Student: The target is a DUF7683 domain-containing protein from an Alphaproteobacteria bacterium: MVEIERYIAVFNRDGFGDEFLVQELPLPDIPLLELQKLFSIAGDNPMYDCYPITIANVSFFKKWVDQEFNFERYEYFLECSAKS

The starting binder is this nanobody, numbered sequentially: QVQLVESGGGLVQAGGSLRLSCAASGRSSSIPSMGWFRQAPGKEREFVAAIAWSIGRTYYADSVKGRFTISRDNAKNTVYLQMNSLKPEDTAVYYCAAAEFAGRGYYEDEYAYWGQGTQVTVSS

Backbone model:
């Protein structure tokens, strides 16, 4: 079984640089059920996809990271990868 | 298991266009990410483009940005690579790949499934 990690991926918006990843913000092991509720994802979906973090849902993520969010400059996504 | 079948490769003159397709079958309805890589003779395989399936977030190598477009058709479980303004240095075998996880899609080590490749040759 492949172990996974989740993190917030930070990308420049158009006009502020290229579209390459600027930064990854580590997240603790957030219960999957809480993420499923936040994004309205079915309980049998392990959420291995990419999910947008926006003004509408950012307050949830501020409980887990001490980070200022700047949606004018950046786009933010909840991402999942195999642990290296 | 996921099987990937590329098509659409061929010979094209510089400045021309070509569209590659990659059809996924098997357990394909929940593939989080798909991408394209290419390998020219004597070179290491390199990232070209990737798409996160559910939201359509796209990623491109600098060398193809503005010329290539990755897209998807959810109903057909197919990704496309539209290649415009082709140059001789785009000549390579193009591989479709699929990942179990959507993150870090520009690293080939994230991809678990690979097609056999389709040749693209751009003549001057």
């Amino acid at each position: 079984m492949v172990e996974i990690e989740r993190y917030i991926a930070v990308f420049n918006r158009d006009g502020f640089g290229d579209e390459f990843l600027v930064q990854e913000l580590p997240l603790p092991d957030i219960p999957l059920l809480e993420l499923q509720k936040l994004f309205s994802i079915a309980g049998d979906n392990p959420m291995y996809d990419c999910y947008p973090i926006t003004i509408a849902n950012v307050s949830f993520f501020k409980k887990w990271v001490d980070q200022e969010f700047n949606f004018e400059r950046y786009e933010y996504f909840l991402e999942c990868s195999a642990k290296s | 298991q996921v099987q990937l079948v590329e098509s659409g490769g061929g010979l094209v003159q510089a400045g021309g266009s070509l569209r590659l397709s990659c059809a996924a079958s098997g357990r394909s309805s929940s593939i989080p990410s798909m991408g394209w890589f290419r390998q020219a003779p004597g070179k290491e395989r390199e990232f070209v483009a990737a798409i996160a399936w559910s939201i359509g977030r796209t990623y491109y190598a600098d060398s193809v940005k503005g010329r290539f477009t990755i897209s998807r058709d959810n109903a057909k479980n197919t990704v496309y690579l539209q290649m415009n303004s082709l140059k001789p240095e785009d000549t390579a075998v193009y591989y479709c790949a699929a990942a179990e996880f959507a993150g870090r899609g520009y690293y080939e080590d994230e991809y678990a499934y690979w097609g056999q490749g389709t040749q693209v040759t751009v003549s001057s």

Tutor: Every structure and change in binding here is computed, and none is confirmed by measurement.

Student: The first step is Trp53→Tyr + Ala102→Ile in the binder. Trp53 grazes target Asp49, while Ala102 rests on target Asp49 and Cys50 and shares a backbone hydrogen bond with Tyr48. Is the variant at least as good as the template, our best design so far?

Tutor: No, it is predicted to fall far short. It has no reliable docked pose. Isoleucine may crowd a tight spot, but the two swaps cannot be judged separately.

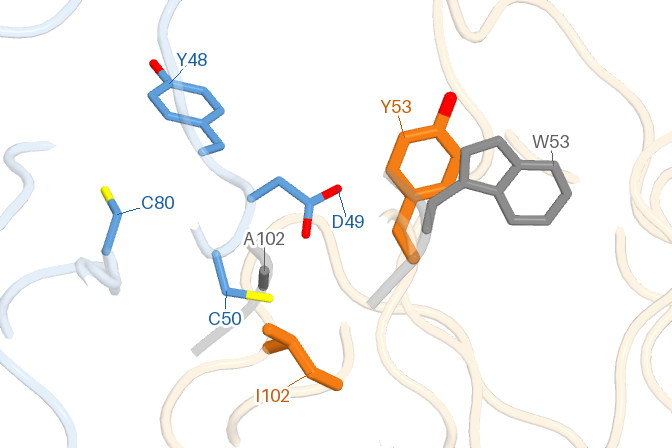
Trp53→Tyr + Ala102→Ile near target Tyr48, Asp49 and Cys50, with old side chains gray, new ones orange and target residues blue. Only one of the repeated predictions is pictured each time, with dashes for its possible hydrogen bonds; the description keeps to bonds found in a majority of the models.

Student: At that same alanine, will Ala102→Ser let the binder engage more strongly?

Tutor: No, predicted binding is about as strong, so the template stays. Serine keeps alanine's contacts and adds hydrogen bonds to the target backbone at Tyr48, Asp49 and Cys80. These may only repay the cost of stripping water from its hydroxyl.

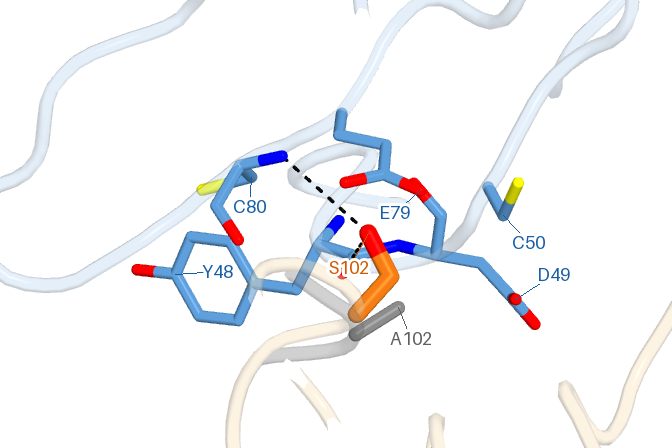
Ala102→Ser near target Tyr48, Asp49, Cys50 and Cys80.

Student: Binder Phe101, in CDR3, lies against target Val2, Ile4, Tyr48, Cys80, Ser81 and Ala82. What does Phe101→Val do?

Tutor: It impairs predicted binding and leaves the pose uncertain. Valine is hydrophobic too, but probably too small to cover this largely nonpolar patch.

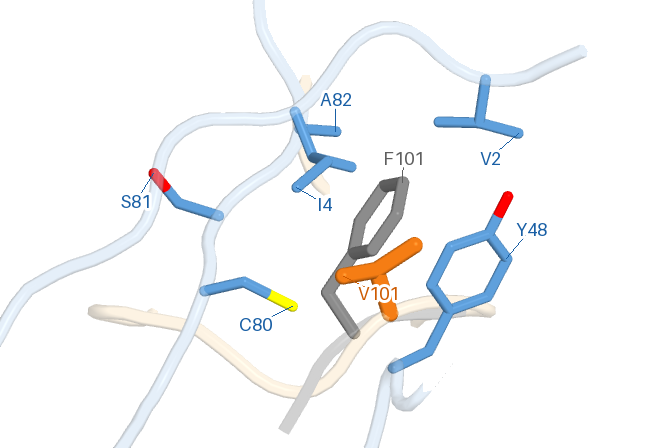
Phe101→Val near target Val2, Ile4 and Tyr48.

Student: Binder Arg104 forms salt bridges with target Glu5 and Glu24 and leans on Tyr7 and Ser81. Does Arg104→Val measure up to the template?

Tutor: No, it is predicted to be far worse, with no dependable placement. A short, neutral side chain cannot pair with those glutamates, which likely accounts for much of the loss.

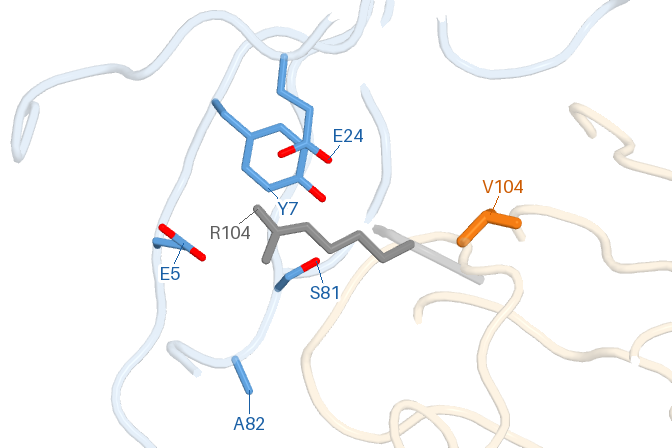
Arg104→Val, overlaid on the earlier pose, near target Glu5, Tyr7 and Glu24.

Student: Will Trp53→Arg + Phe101→His, replacing the rings by target Asp49 and on the nonpolar patch, strengthen the hold?

Tutor: No, the expected hold is weaker, and the pose is unresolved. Histidine's smaller, more polar ring may suit the patch poorly, though the arginine could also contribute.

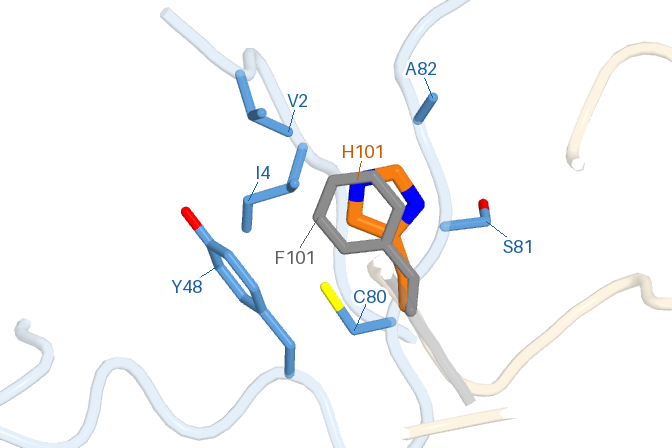
Phe101→His near target Val2, Ile4 and Tyr48.

Student: Explain what Phe101→Lys does on that patch.

Tutor: It severely impairs modelled binding. No trustworthy pose emerges, but burying a charge among nonpolar groups is presumably costly, on top of losing the ring.

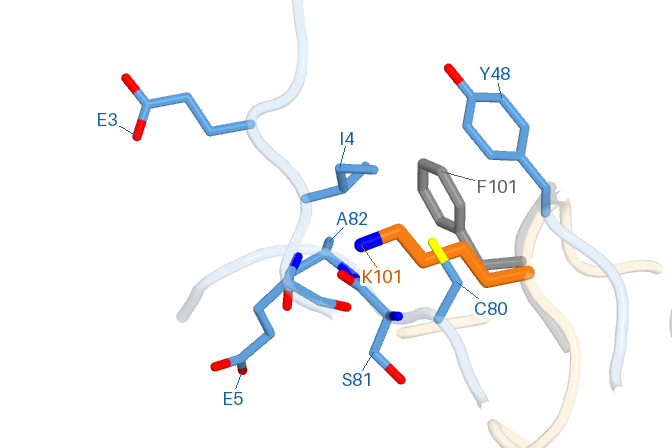
Phe101→Lys, overlaid on the earlier pose, near target Ile4, Tyr48 and Cys80.

Student: In CDR2, Tyr59 touches target Phe11 and hydrogen-bonds to Glu79. I need something at least as good as the template. Does Tyr59→Arg clear that bar?

Tutor: Yes, it is predicted to match the template, without replacing it. Arginine forms a salt bridge with target Glu79 but gives up Phe11. Elsewhere, binder Lys65 meets target Phe20, and binder Gly103 loses its hydrogen bond to target Ser81. Gains and losses plausibly cancel.

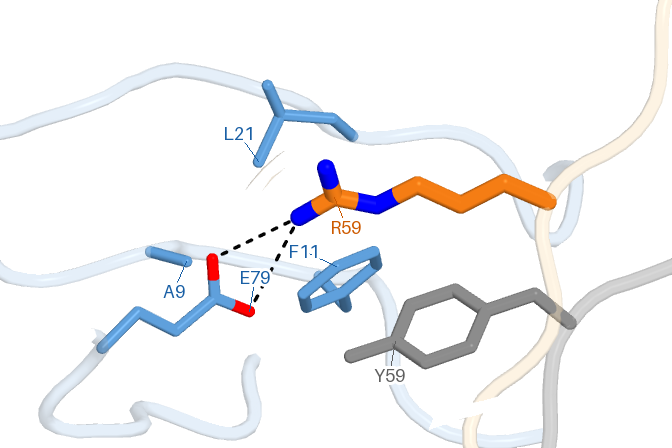
Tyr59→Arg near target Phe11 and Glu79.

Student: Binder Ala52 sits against target Cys50, and the backbone of binder Gly103 hydrogen-bonds to target Cys80 and Ser81. Will Ala52→Thr + Gly103→Ala bind more strongly?

Tutor: No, less strongly in the prediction, with no settled pose. Such close backbone contact may leave little room for a methyl group at 103, although neither swap is tried alone.

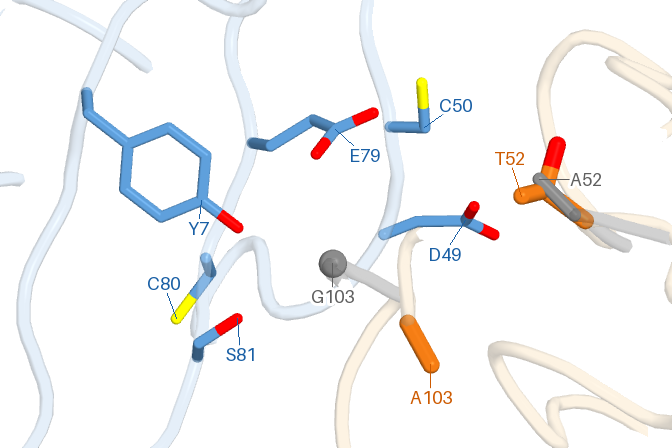
Ala52→Thr + Gly103→Ala, overlaid on the earlier pose, near target Cys50, Cys80 and Ser81.

Student: What does Arg104→Asn do, at the position that reaches target Glu5 and Glu24?

Tutor: It weakens predicted binding, and its contacts are uncertain. Since both valine and polar asparagine lose ground, arginine's charge and reach seem to matter.

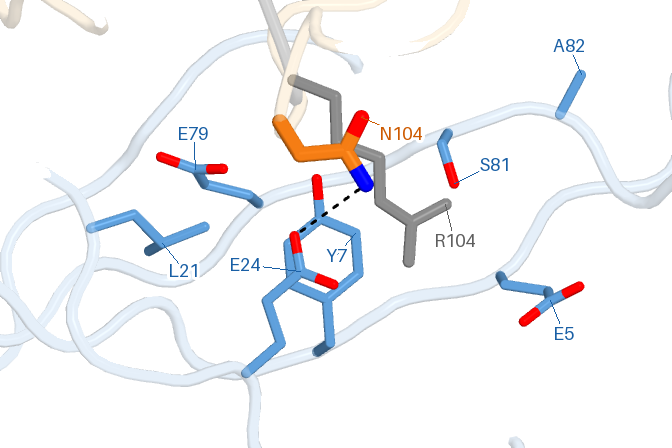
Arg104→Asn near target Glu5, Tyr7 and Glu24.

Student: Ala102→Ser + Glu110→Gln revisits the alanine on target Asp49 and Cys50, and alters a CDR3 glutamate that skims target Ser81 and Ala82. Does it reach the template's level?

Tutor: Yes, it is predicted to surpass it, and becomes the template. Ser102 makes the same extra bonds as before, and Gln110 hydrogen-bonds to the backbone of target Ala82. Serine alone makes little difference, so glutamine appears to tip the balance, at least in this pairing. Its amide can donate a hydrogen bond, and shedding a negative charge may suit this acidic target.

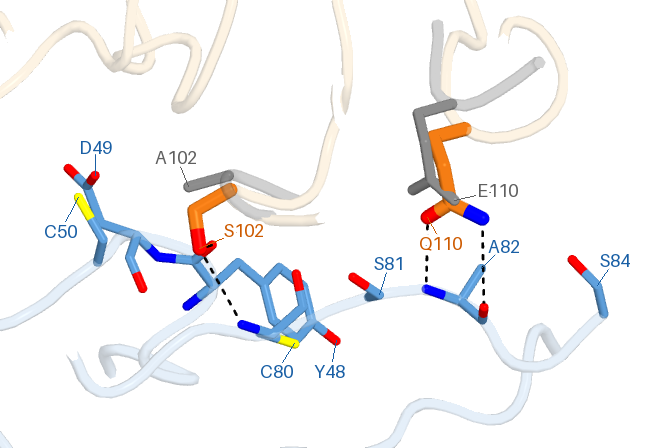
Ala102→Ser + Glu110→Gln near target Tyr48, Asp49, Cys80 and Ala82.

Student: Binder Ser102 now bonds to the target backbone, while binder Asp109 has no lasting contact. Will Ser102→Arg + Asp109→Glu tighten binding?

Tutor: No, computed binding is much weaker, with no clear pose. Arginine probably cannot fit where serine does, though the other swap may share the blame.

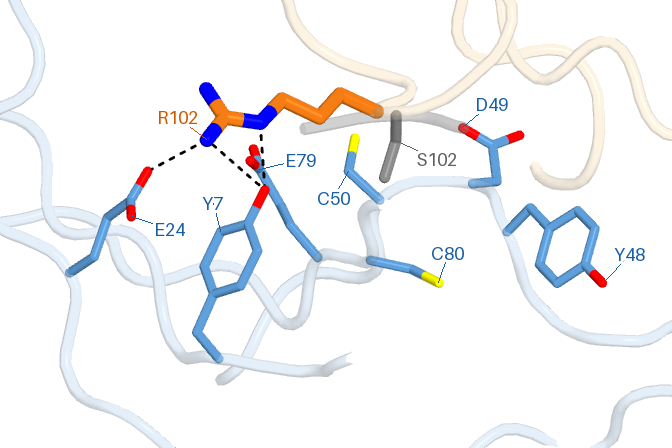
Ser102→Arg near target Tyr48, Asp49, Cys50 and Cys80.

Student: In this template, Ala52 only brushes target Cys50. Explain what Ala52→Ile does.

Tutor: It enhances predicted binding and is carried forward. Isoleucine itself just grazes target Asp49 and Cys50. Binder Gln110 now also rests on target Ala82, while binder Tyr59 loses its hydrogen bond to target Glu79. The loops may settle differently, but the contacts offer no clear explanation.

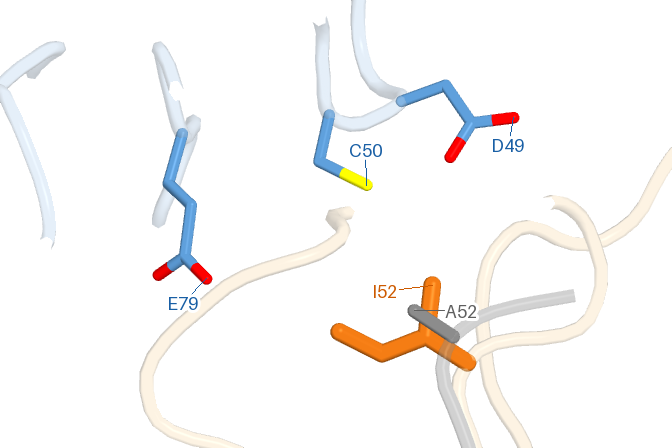
Ala52→Ile near target Asp49, Cys50 and Glu79.

Student: Gly105, in CDR3, makes no consistent target contact. Does Gly105→Leu at least equal the template?

Tutor: Yes, it is predicted to do better, and leucine joins the template. It has no consistent contact either, so the interface does not explain the gain. Replacing a flexible glycine might steady the loop.

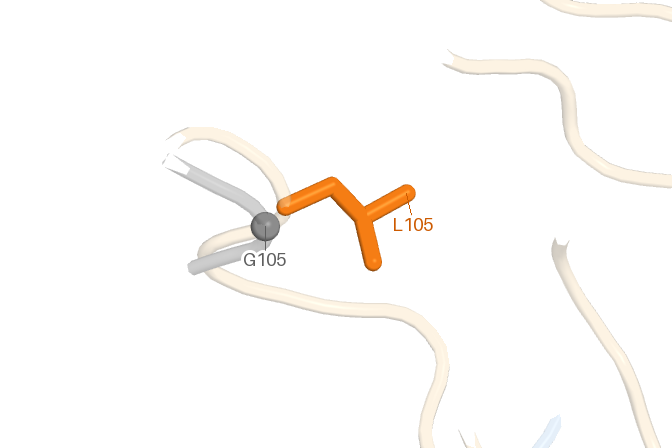
Gly105→Leu, with no target residue close enough to draw.

Student: Will Gly103→Thr, where the binder's backbone bonds to target Cys80 and Ser81, give stronger engagement?

Tutor: No, far weaker engagement is expected, and the binder cannot be placed reliably. As the earlier pair containing alanine also suggests, this position may need glycine's small size or backbone freedom.

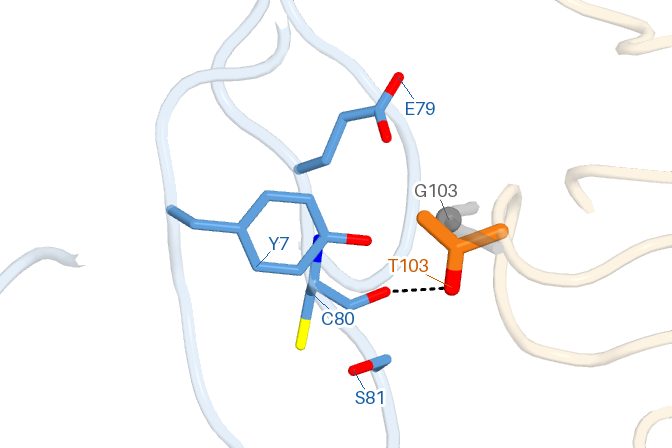
Gly103→Thr near target Tyr7, Cys80 and Ser81.

Student: Binder Gln110 touches target Ala82 and bonds to its backbone. What is the effect of Gln110→His?

Tutor: Predicted binding suffers. Histidine keeps no stable contact, binder Gly103 loses its bond to target Ser81, and binder Arg104 loses its packing against target Glu5. The rigid ring apparently cannot stand in for glutamine's flexible amide.

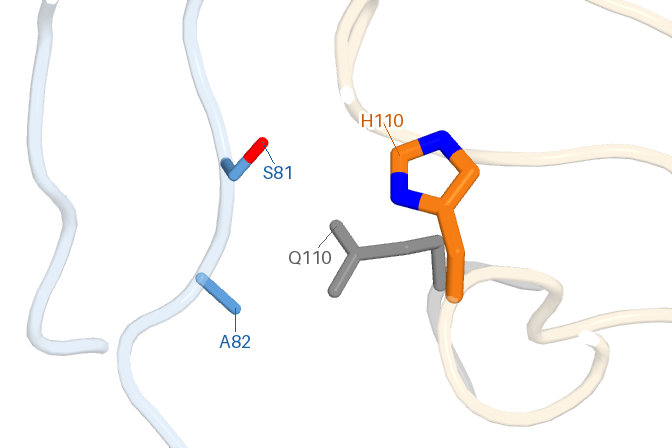
Gln110→His near target Ser81 and Ala82.

Student: Binder Ile31 has no regular partner on the target, and binder Glu100 just reaches target Tyr48. Does Ile31→Leu + Glu100→Val clear the bar?

Tutor: No, it falls short in the prediction, even though Val100 now lies against target Tyr48. The contacts do not account for this; either swap might disturb loop shape.

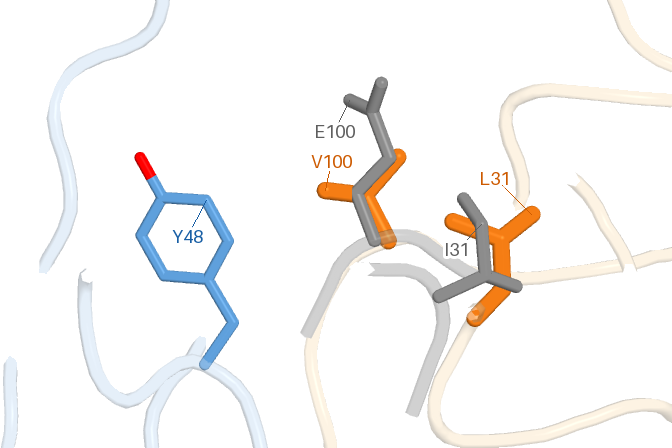
Ile31→Leu + Glu100→Val, with target Tyr48.

Student: Ser30, in CDR1, also lacks a steady partner. Will Ser30→Ile make the binder hold more firmly?

Tutor: No, the modelled hold is about the same, and the template stays. Isoleucine finds no partner either, which probably explains the indifference.

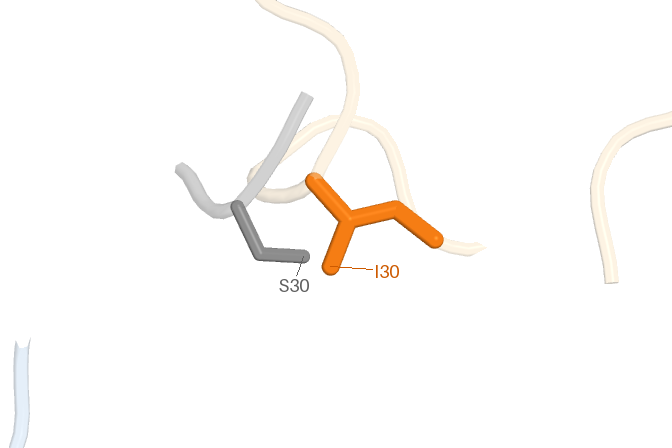
Ser30→Ile, with no target residue near enough to show.

Student: Binder Arg57 now lies on target Phe11 and Phe20, and binder Ser102 bonds to target Tyr48, Asp49 and Cys80. Explain what Arg57→Tyr + Ser102→Lys does.

Tutor: It greatly impairs predicted binding, leaving no credible pose. Every variant with a bulky residue at 102 fares far worse, which suggests crowding, though each carries a second swap.

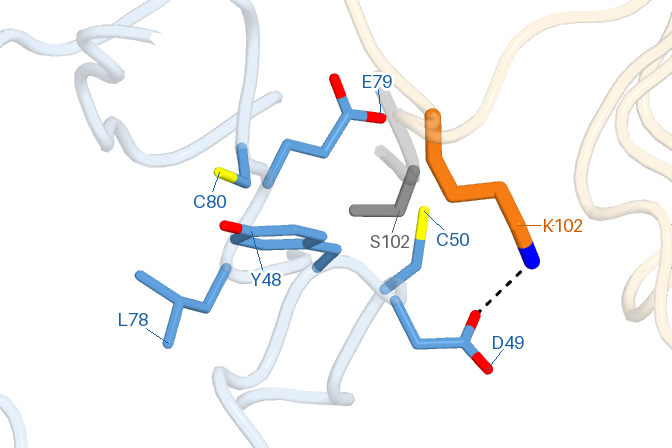
Ser102→Lys near target Tyr48, Asp49, Cys50 and Cys80.

Student: Which design is best overall?

Tutor: The one carrying Ala52→Ile + Ala102→Ser + Gly105→Leu + Glu110→Gln. It is predicted to be far better than the start, with moderate confidence in its interface: QVQLVESGGGLVQAGGSLRLSCAASGRSSSIPSMGWFRQAPGKEREFVAAIIWSIGRTYYADSVKGRFTISRDNAKNTVYLQMNSLKPEDTAVYYCAAAEFSGRLYYEDQYAYWGQGTQVTVSS

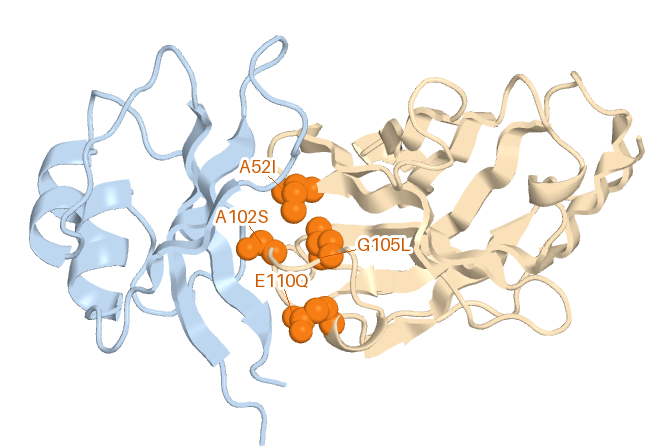
The final complex, with the target pale blue, the binder pale orange and side chains that differ from the start as orange spheres.

Student: So what does this target want from a binder?

Tutor: The predictions favor an interface built on binder residues 101 to 104. That means a large nonpolar ring at 101 for target Val2, Ile4 and Tyr48, then alanine or serine at 102 and glycine at 103 to lie close along the target backbone. At 104, they favor a long, positive arginine for target Glu5 and Glu24.

Around that core, they favor glutamine at 110 for target Ala82 and, for less clear reasons, isoleucine at 52 and leucine at 105. Binder Pro32, Ser54, Ile55 and Arg57 add contacts whose individual worth is untested. The changes to avoid appear to be a smaller or charged residue at 101, bulk at 102 or 103, a short neutral residue at 104, and histidine at 110.